The target was DNA topoisomerase IV from Bacteroidota, possibly a single domain of it: MKKLLILPLLLLLASCYNQERNCKDFKTGKFTFTQVIDSVQKTSTFERSENLQIETFEGKTDTASVRWVNDCECVLQKLNPKNMQEKKSISMRIVTTKKNTYTFEYSYVGEAKKEKGTVTKID

The starting binder was a nanobody, numbered sequentially here: EVQLVESGGGLVQPGRSLTLSCAASGFTLSKFVNGWYRQAPGKQRELVAAIHKDSTVYADSVKGRFTISRDNAKNSIYLQMNSLRPEDTALYYCAAIDQEKNTYYWGQGTQVTVSS

Computed backbone of the complex, before any changes:
């Protein structure tokens, strides 16, 4: 009985190490995000410093401020919004990390719809 | 009272340099995102450069030629514009952006004209 209690505890510790997120590796750098839209692969690139992000998609740039509320969550706000929707802040959460990739969820603050995806760090 | 005042614009020949200045009063610039924007006639306003804490970004069209900086003691930001081109001709605005209130403070603008 006591040996079985020790074994489950050790397994729990091993499980924690296998599920650890390392969000700090993704606070800054250069990244790509690729998705398939209408059977066509579309790729955007973005550069993130600790406080600012610039995205390039199909030759157009879009910049945002970045405010990290913890290691894995930030709020983005576009610096040159083109319409009322773009004036809304964006909540972004890193869900999982693995080597040079992370998965994320994001939504405009106050809206229930969440977008999901996978990002690859390229530097 | 919150104010942003730009200066340093003018008429210059292509290839020359200008430095724009923006002084803030009534608030502390370093608490906000600061930026330089420009608007050419018949075009939409575009972000030229932004600074927030230790981070900067630039529009692709000005990378390597323009540099944004901030002097917290003078509560001012600057835009060093080198190798000016005719397509840089625009009214240049200073802005401060309160991220938490989603509020923009704008200056009146300073005209930059690049022509031979």
């Amino acid at each position: 009985m006591k040996k079985l209690l020790i074994l489950p505890l050790l397994l729990l510790l091993a499980s924690c190490y296998n599920q650890e997120r390392n969000c700090k590796d993704f606070k800054t750098g250069k990244f790509t995000f690729t998705q398939v839209i209408d059977s066509v692969q579309k790729t955007s690139t973005f550069e993130r410093s600790e406080n600012l992000q610039i995205e390039t998609f199909e030759g157009k740039t879009d910049t945002a401020s970045v405010r990290w509320v913890n290691d894995c969550e930030c709020v983005l706000q576009k610096l040159n919004p083109k319409n009322m929707q773009e004036k809304k802040s964006i909540s972004m959460r890193i869900v999982t990390t693995k080597k040079n990739t992370y998965t994320f969820e994001y939504s405009y603050v106050g809206e229930a719809k969440k977008e999901k995806g996978t990002v690859t760090k390229i530097d | 009272e919150v104010q942003l005042v730009e200066s340093g614009g003018g008429l210059v020949q292509p290839g020359r340099s200008l430095t724009l200045s923006c002084a803030a009063s009534g608030f502390t610039l370093s608490k906000f995102v600061n930026g330089w924007y420009r608007q050419a006639p018949g075009k939409q306003r575009e972000l030229v450069a932004a600074i927030h804490k230790d981070s900067t970004v630039y529009a692709d069209s000005v990378k390597g030629r323009f540099t944004i900086s901030r002097d917290n003691a003078k509560n001012s930001i600057y835009l060093q514009m080198n190798s000016l081109r005719p397509e840089d001709t625009a009214l240049y605005y200073c802005a401060a952006i309160d991220q938490e209130k989603n509020t923009y403070y704008w200056g009146q603008g300073t005209q930059v004209t690049v022509s031979s």

Every structure and every effect on binding below came from computation, not experiment.

The binder with V57A/N102S was predicted to outbind the starting design. In CDR2, Val57 had rested against the target's Leu52, Ile54 and Thr63, whereas the smaller alanine touched only Ile54. In CDR3, Ser102 kept asparagine's hydrogen bond to target Gln77 and traded one to the Lys87 backbone for one to Ser89. Either substitution could have supplied the gain, and both were carried forward.

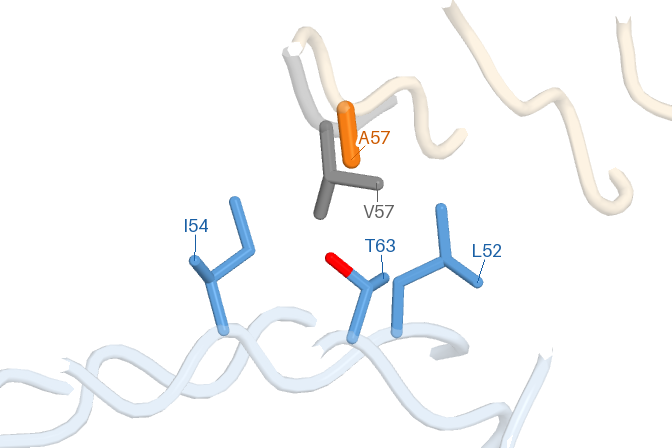
V57A, with the old side chain in gray, the new one in orange, and target Leu52, Ile54 and Thr63 in blue. Dashes in these pictures mark polar contacts in a single prediction; the text follows the consensus of the predictions, so the two can differ.

Swapping in V33H/A57H left a much weaker predicted binder, with no reliable placement on the target. Val33, in CDR1, had leaned on target Leu79, and Ala57 on target Ile54. Polar rings may have suited these hydrophobic contacts poorly.

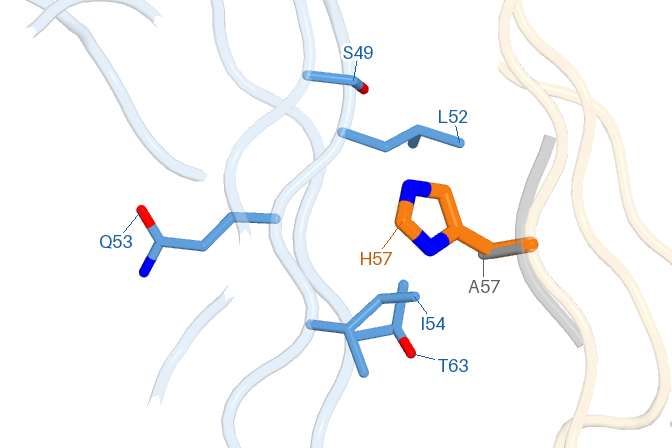
A57H laid onto the earlier pose, near target Leu52, Ile54 and Thr63.

Against the best design so far, the S55G variant lost heavily on predicted affinity. The binder's Ser55 had hydrogen-bonded to target Ser49 and Asn51 and touched Leu52. Glycine has no hydroxyl to offer, which probably helped make the modelled complex uncertain.

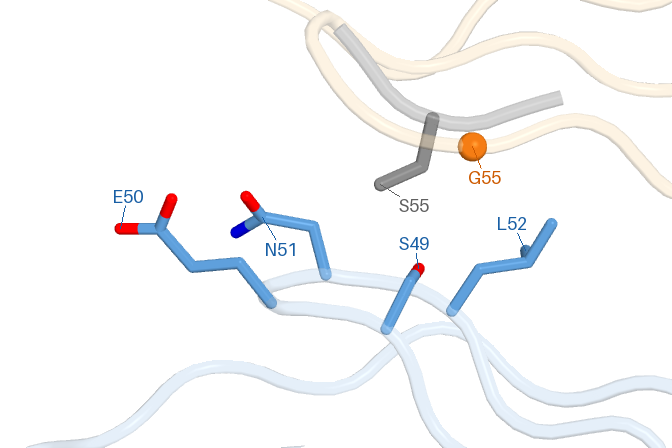
S55G beside target Ser49, Asn51 and Leu52.

What L29F/K53G did was sharply reduce computed binding. The binder's Lys53 had lain against target Asn51, while its Leu29 had no lasting contact. No trustworthy pose emerged, so the cause could have been the missing lysine side chain or a CDR1 disturbed by phenylalanine.

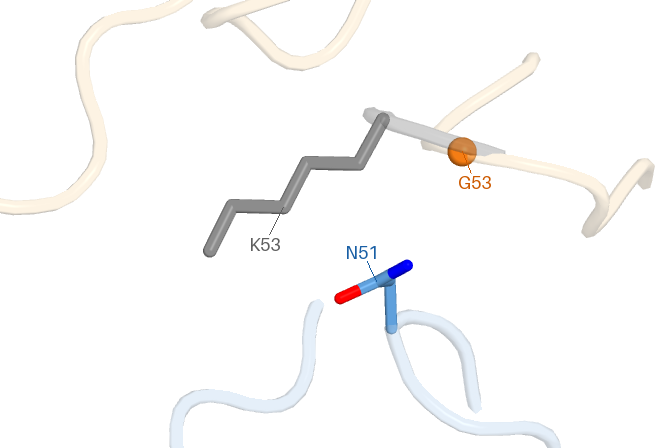
K53G beside target Asn51.

The D54Y/S102H variant was a far worse predicted binder than the best design so far. The binder's Asp54 had only grazed target Asn51, and tyrosine found no steady partner. His102 still bonded to target Gln77 and pressed against Lys87, but gave up serine's bond to Ser89, possibly part of the cost.

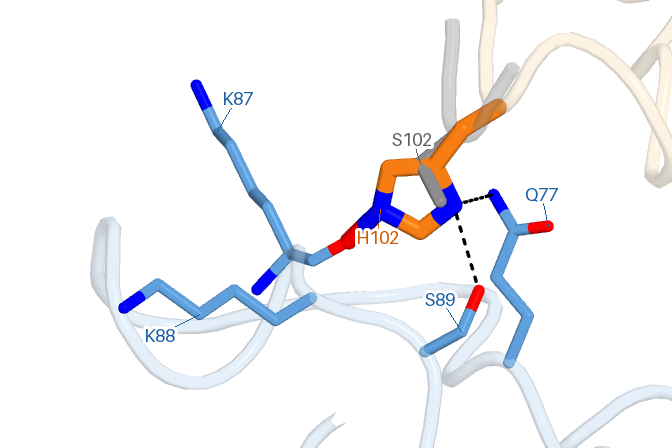
S102H among target Gln77, Lys87 and Ser89.

The binder with A57V/S102G badly underperformed the best design so far in prediction, and its pose was unresolved. Valine had been accommodated at position 57 originally, so suspicion fell more on Gly102, which lacked the hydroxyl for bonding to target Gln77 and Ser89.

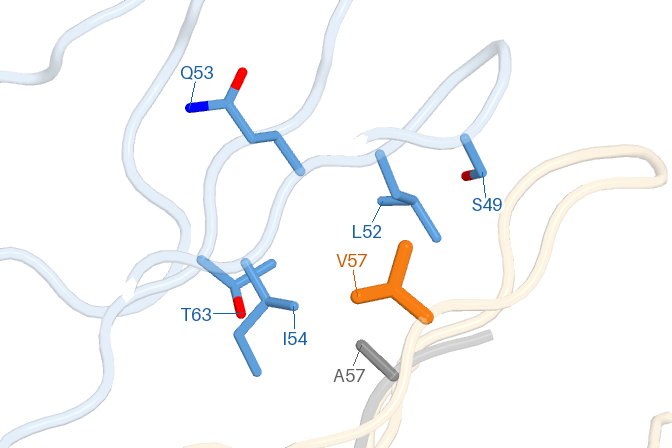
A57V near target Leu52, Ile54 and Thr63.

Swapping in S55H/S102Y made modelled binding much weaker. His55 merely rested on target Ser49, without serine's hydrogen bonds, and Tyr102 bonded to target Arg67 instead of Gln77. Framework contacts rearranged and the binder's Val33 left target Leu79, suggesting that the larger rings did not fit where the serines had.

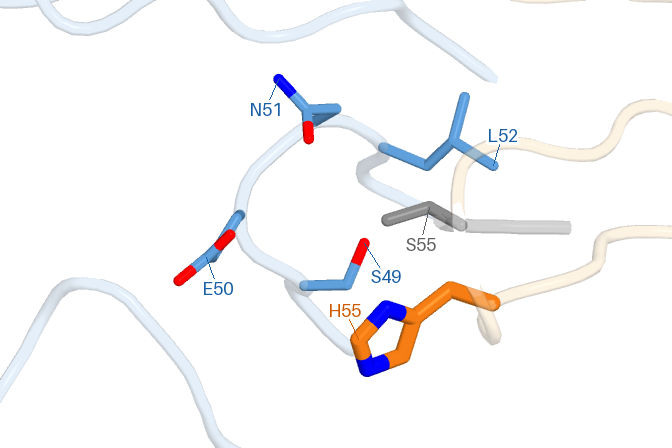
S55H beside target Ser49, Asn51 and Leu52.

Against the best design so far, V33R/S102E lost by a wide margin on computed affinity. Long, charged side chains replaced a valine touching target Leu79 and a serine bonded to target Gln77 and Ser89. Burying charge may have been costly, though there was no dependable structure to inspect.

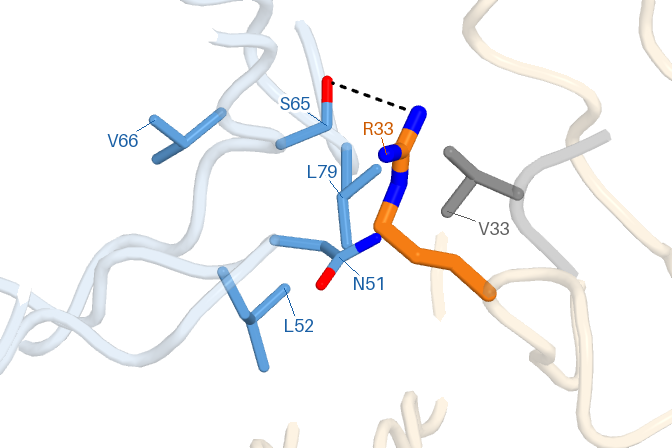
V33R near target Leu52, Ser65 and Leu79.

The effect of Q99M/Y104S was to cut predicted binding steeply. In CDR3, Met99 gave up glutamine's hydrogen bond to target Ser65 while gaining contact with Gln77 and Leu79. Ser104 kept none of tyrosine's hold on target Gln77, Lys78 and Pro81. The binder shifted, and its framework residues Tyr37 and Arg45 lost bonds to target Leu79 and Asn80.

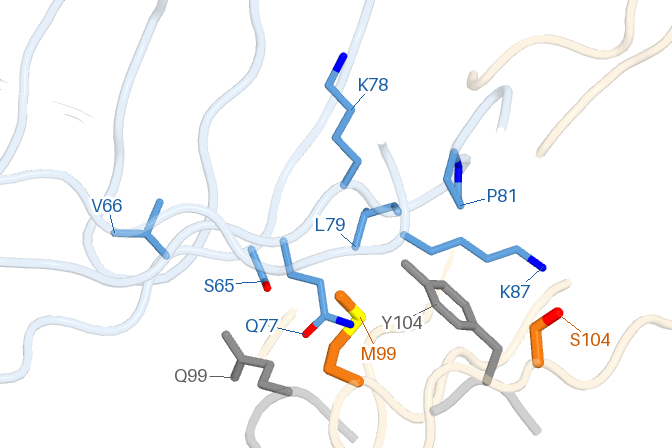
Q99M/Y104S with target Ser65, Gln77, Lys78, Leu79 and Pro81.

The D54N/S55G variant was modelled as a worse binder than the best design so far. Asn54 lost aspartate's faint touch on target Asn51, and Gly55 only brushed target Ser49 and Leu52, with serine's hydrogen bonds gone. The penalty was milder than for S55G alone, perhaps because new framework bonds to target Asn80 and Thr61 partly compensated.

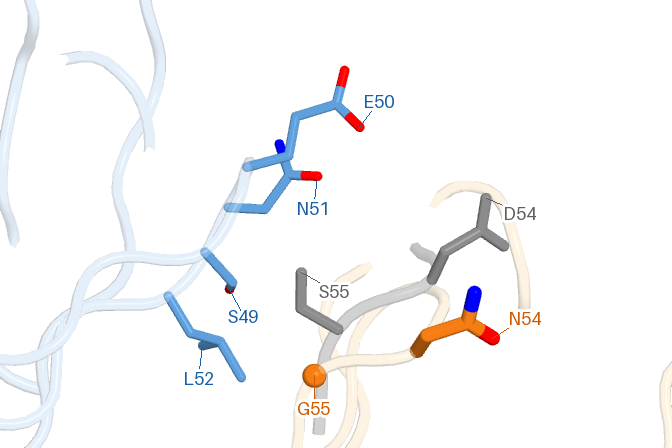
D54N/S55G beside target Ser49, Glu50, Asn51 and Leu52.

The binder with V33H/H52Y fell far short of the best design so far in predicted binding and could not be placed with confidence. Its His52 had nestled against target Asn51 and Leu52. Tyrosine may have crowded that spot, while His33 again put a polar ring where valine had met target Leu79.

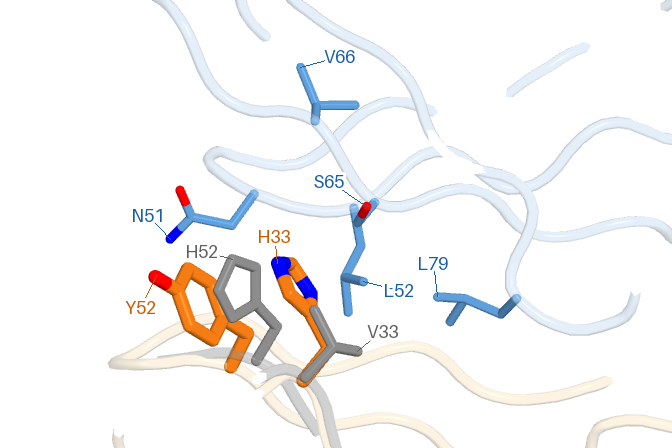
V33H/H52Y near target Asn51, Leu52 and Leu79.

Swapping in V33G/A57D left expected binding much weaker and the pose in doubt. Glycine removed the side chain touching target Leu79, and aspartate brought a charge to the position facing target Ile54. Both plausibly spoiled hydrophobic contacts.

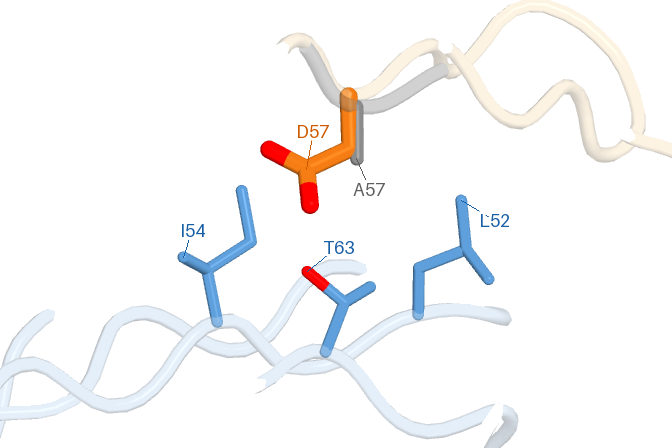
A57D laid onto the earlier pose, near target Leu52, Ile54 and Thr63.

Against the best design so far, V33M/H52P lost badly on predicted affinity, yielding no convincing complex. The backbone of the binder's His52 had hydrogen-bonded to target Asn51, and rigid proline could have distorted that stretch. Methionine may also have been too long for valine's place beside target Leu79.

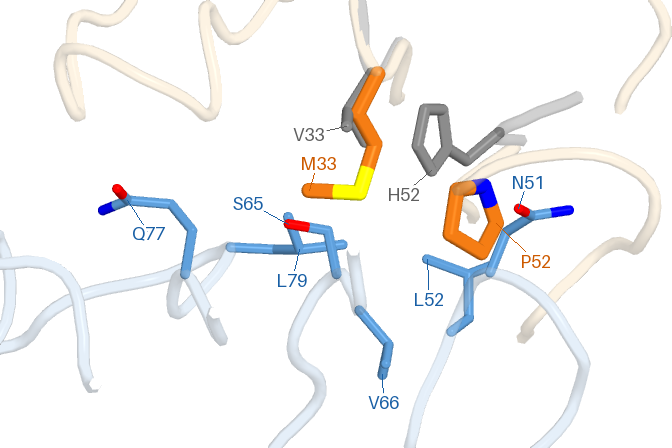
V33M/H52P laid onto the earlier pose, near target Asn51, Leu52 and Leu79.

What N34D did was boost predicted binding. Neither asparagine nor aspartate at this CDR1 position steadily touched the target, so the effect was presumably indirect. The binder's Arg45 and His52 gained hydrogen bonds to the backbones of target Pro81 and Asn51, respectively, and Val33 took over from Gln99 in packing against target Ser65. This became the best design so far.

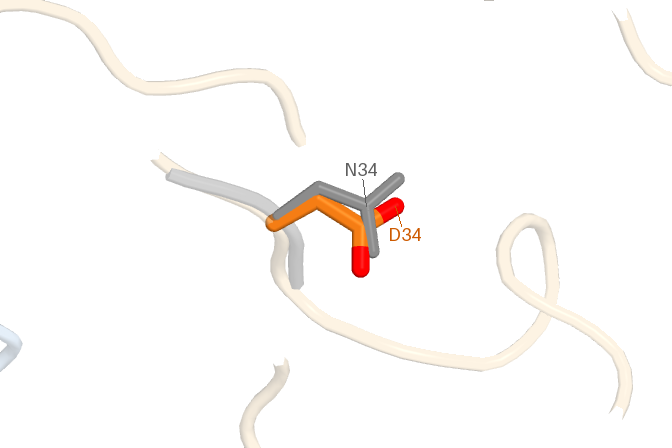
N34D, with no target residue close enough to draw.

The Y104Q variant was a worse predicted binder than that new best. Tyr104 had hydrogen-bonded to target Gln77 and the Lys78 backbone while lying against Pro81 and Lys87. Glutamine scarcely reached Pro81, and the binder's Ser102 lost its bond to target Ser89. A flexible amide seemed a poor stand-in for the broad ring.

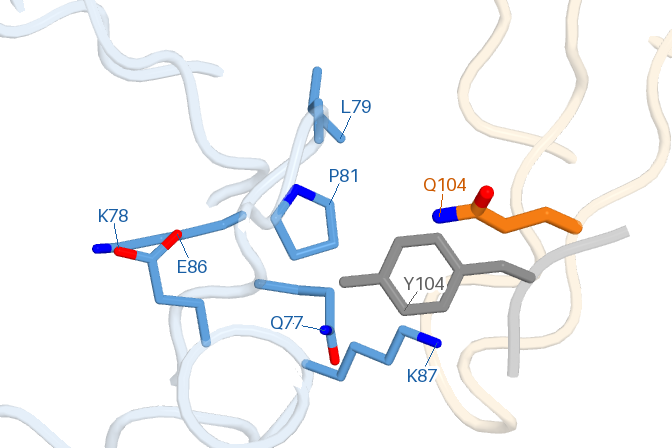
Y104Q among target Gln77, Lys78, Pro81 and Lys87.

The binder with A57V/Y104W was predicted to underperform the best design so far. Val57 touched target Thr63 instead of Ile54. Trp104 covered target Gln77, Leu79 and Pro81 and bonded to the Lys87 backbone, but lacked tyrosine's bonds to Gln77 and Lys78. Aromatic bulk may not have made up for them.

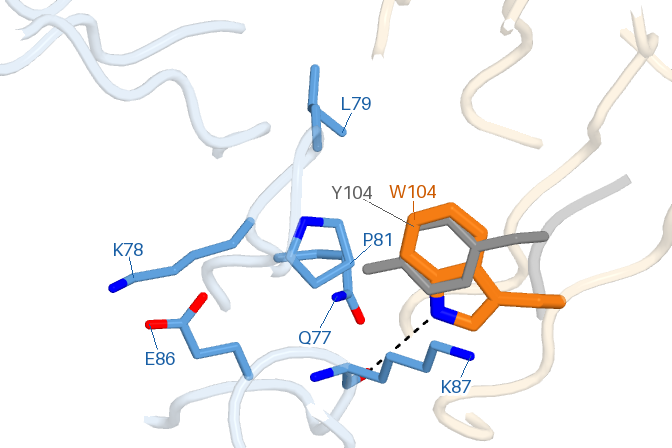
Y104W among target Gln77, Leu79, Pro81 and Lys87.

Swapping in H52A/Y104R produced a far weaker computed binder. It adopted a different pose, with Arg104 forming a salt bridge to target Glu47, and Ala52 meeting target Leu79 rather than histidine's partners, Asn51 and Leu52. The new charge pair apparently did not repay the abandoned contacts.

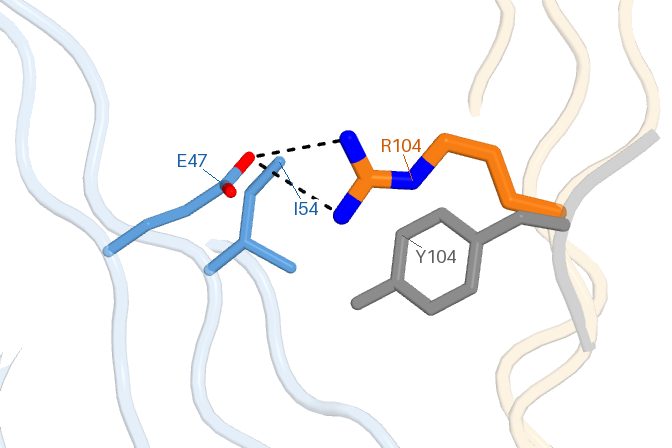
Y104R near target Glu47 and Ile54, with the old binder laid onto the new pose.

Against the best design so far, I97E/Y104F lost heavily on modelled affinity. In CDR3, Ile97 had packed against target Leu79, whereas glutamate met Gln77. Phe104 touched target Leu79 but made none of tyrosine's hydrogen bonds. Both the added charge and the missing hydroxyl could have contributed.

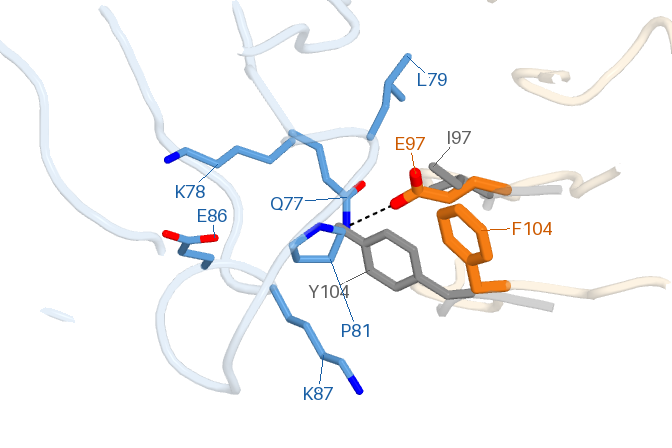
I97E/Y104F with target Gln77, Lys78, Leu79 and Pro81.

The effect of V33I/H52A was to strengthen predicted binding, and both substitutions were kept. Ile33 retained valine's contact with target Ser65 but left Leu79 for Asn51 and Leu52. Ala52 still touched target Leu52, without histidine's bonds to Asn51. Shrinking one side chain may have made room for the other, though neither was tested alone. Meanwhile, the binder's Leu47 replaced Arg45 in bonding to target Asn80, and its Asp54 came close to the similarly charged target Glu50.

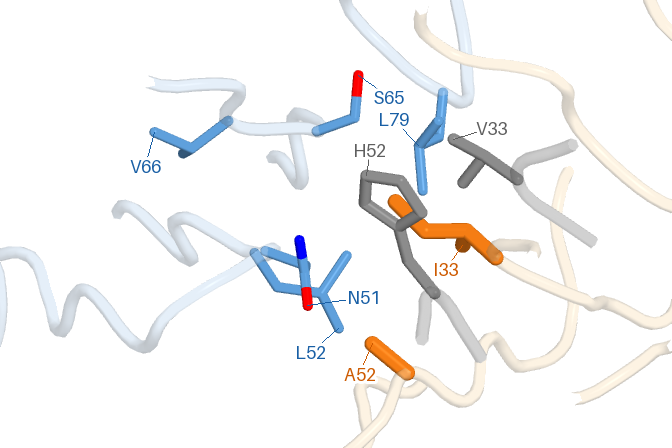
V33I/H52A with target Asn51, Leu52, Ser65 and Leu79.

The best design overall carried V33I/N34D/H52A/V57A/N102S and was predicted to bind far better than the start, with a confidently modelled interface: EVQLVESGGGLVQPGRSLTLSCAASGFTLSKFIDGWYRQAPGKQRELVAAIAKDSTAYADSVKGRFTISRDNAKNSIYLQMNSLRPEDTALYYCAAIDQEKSTYYWGQGTQVTVSS

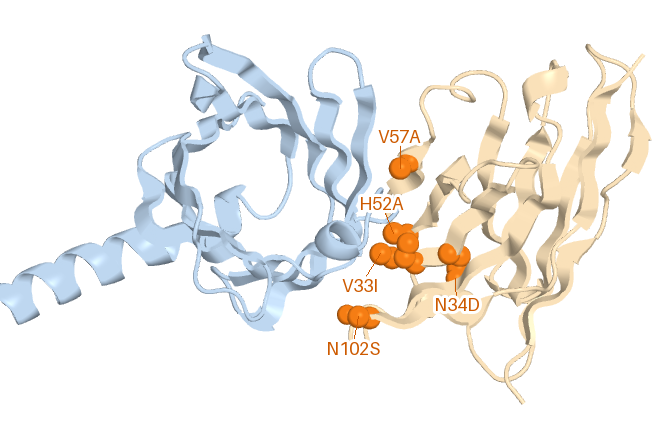
The final complex, with the target pale blue, the binder pale orange and the changed side chains as orange spheres.

For this target, the predictions favored compact hydrophobic side chains facing its Leu52, Ile54 and Thr63: isoleucine at binder position 33 and alanines at 52 and 57. Target Leu79 was covered by the binder's Ile97 and Tyr37, the latter also bonding to its backbone. Around these contacts, small hydroxyl side chains fared best, with Ser55 bonding to target Ser49 and Ser102 to target Gln77. The binder's Gln99 added bonds to target Asn51 and Val66, while its framework held target Asn80 through the Leu47 backbone and target Thr61 through Asp60 and Lys63.

The predictions also favored aspartate at binder position 34 and tyrosine at 104, although neither was among the final contacts. They disfavored designs with charges at 33, 57 or 97, glycine or rings at 55 or 102, and tyrosine or proline at 52. Most of those substitutions came in pairs, so they are best read as cautions about each position rather than firm rules.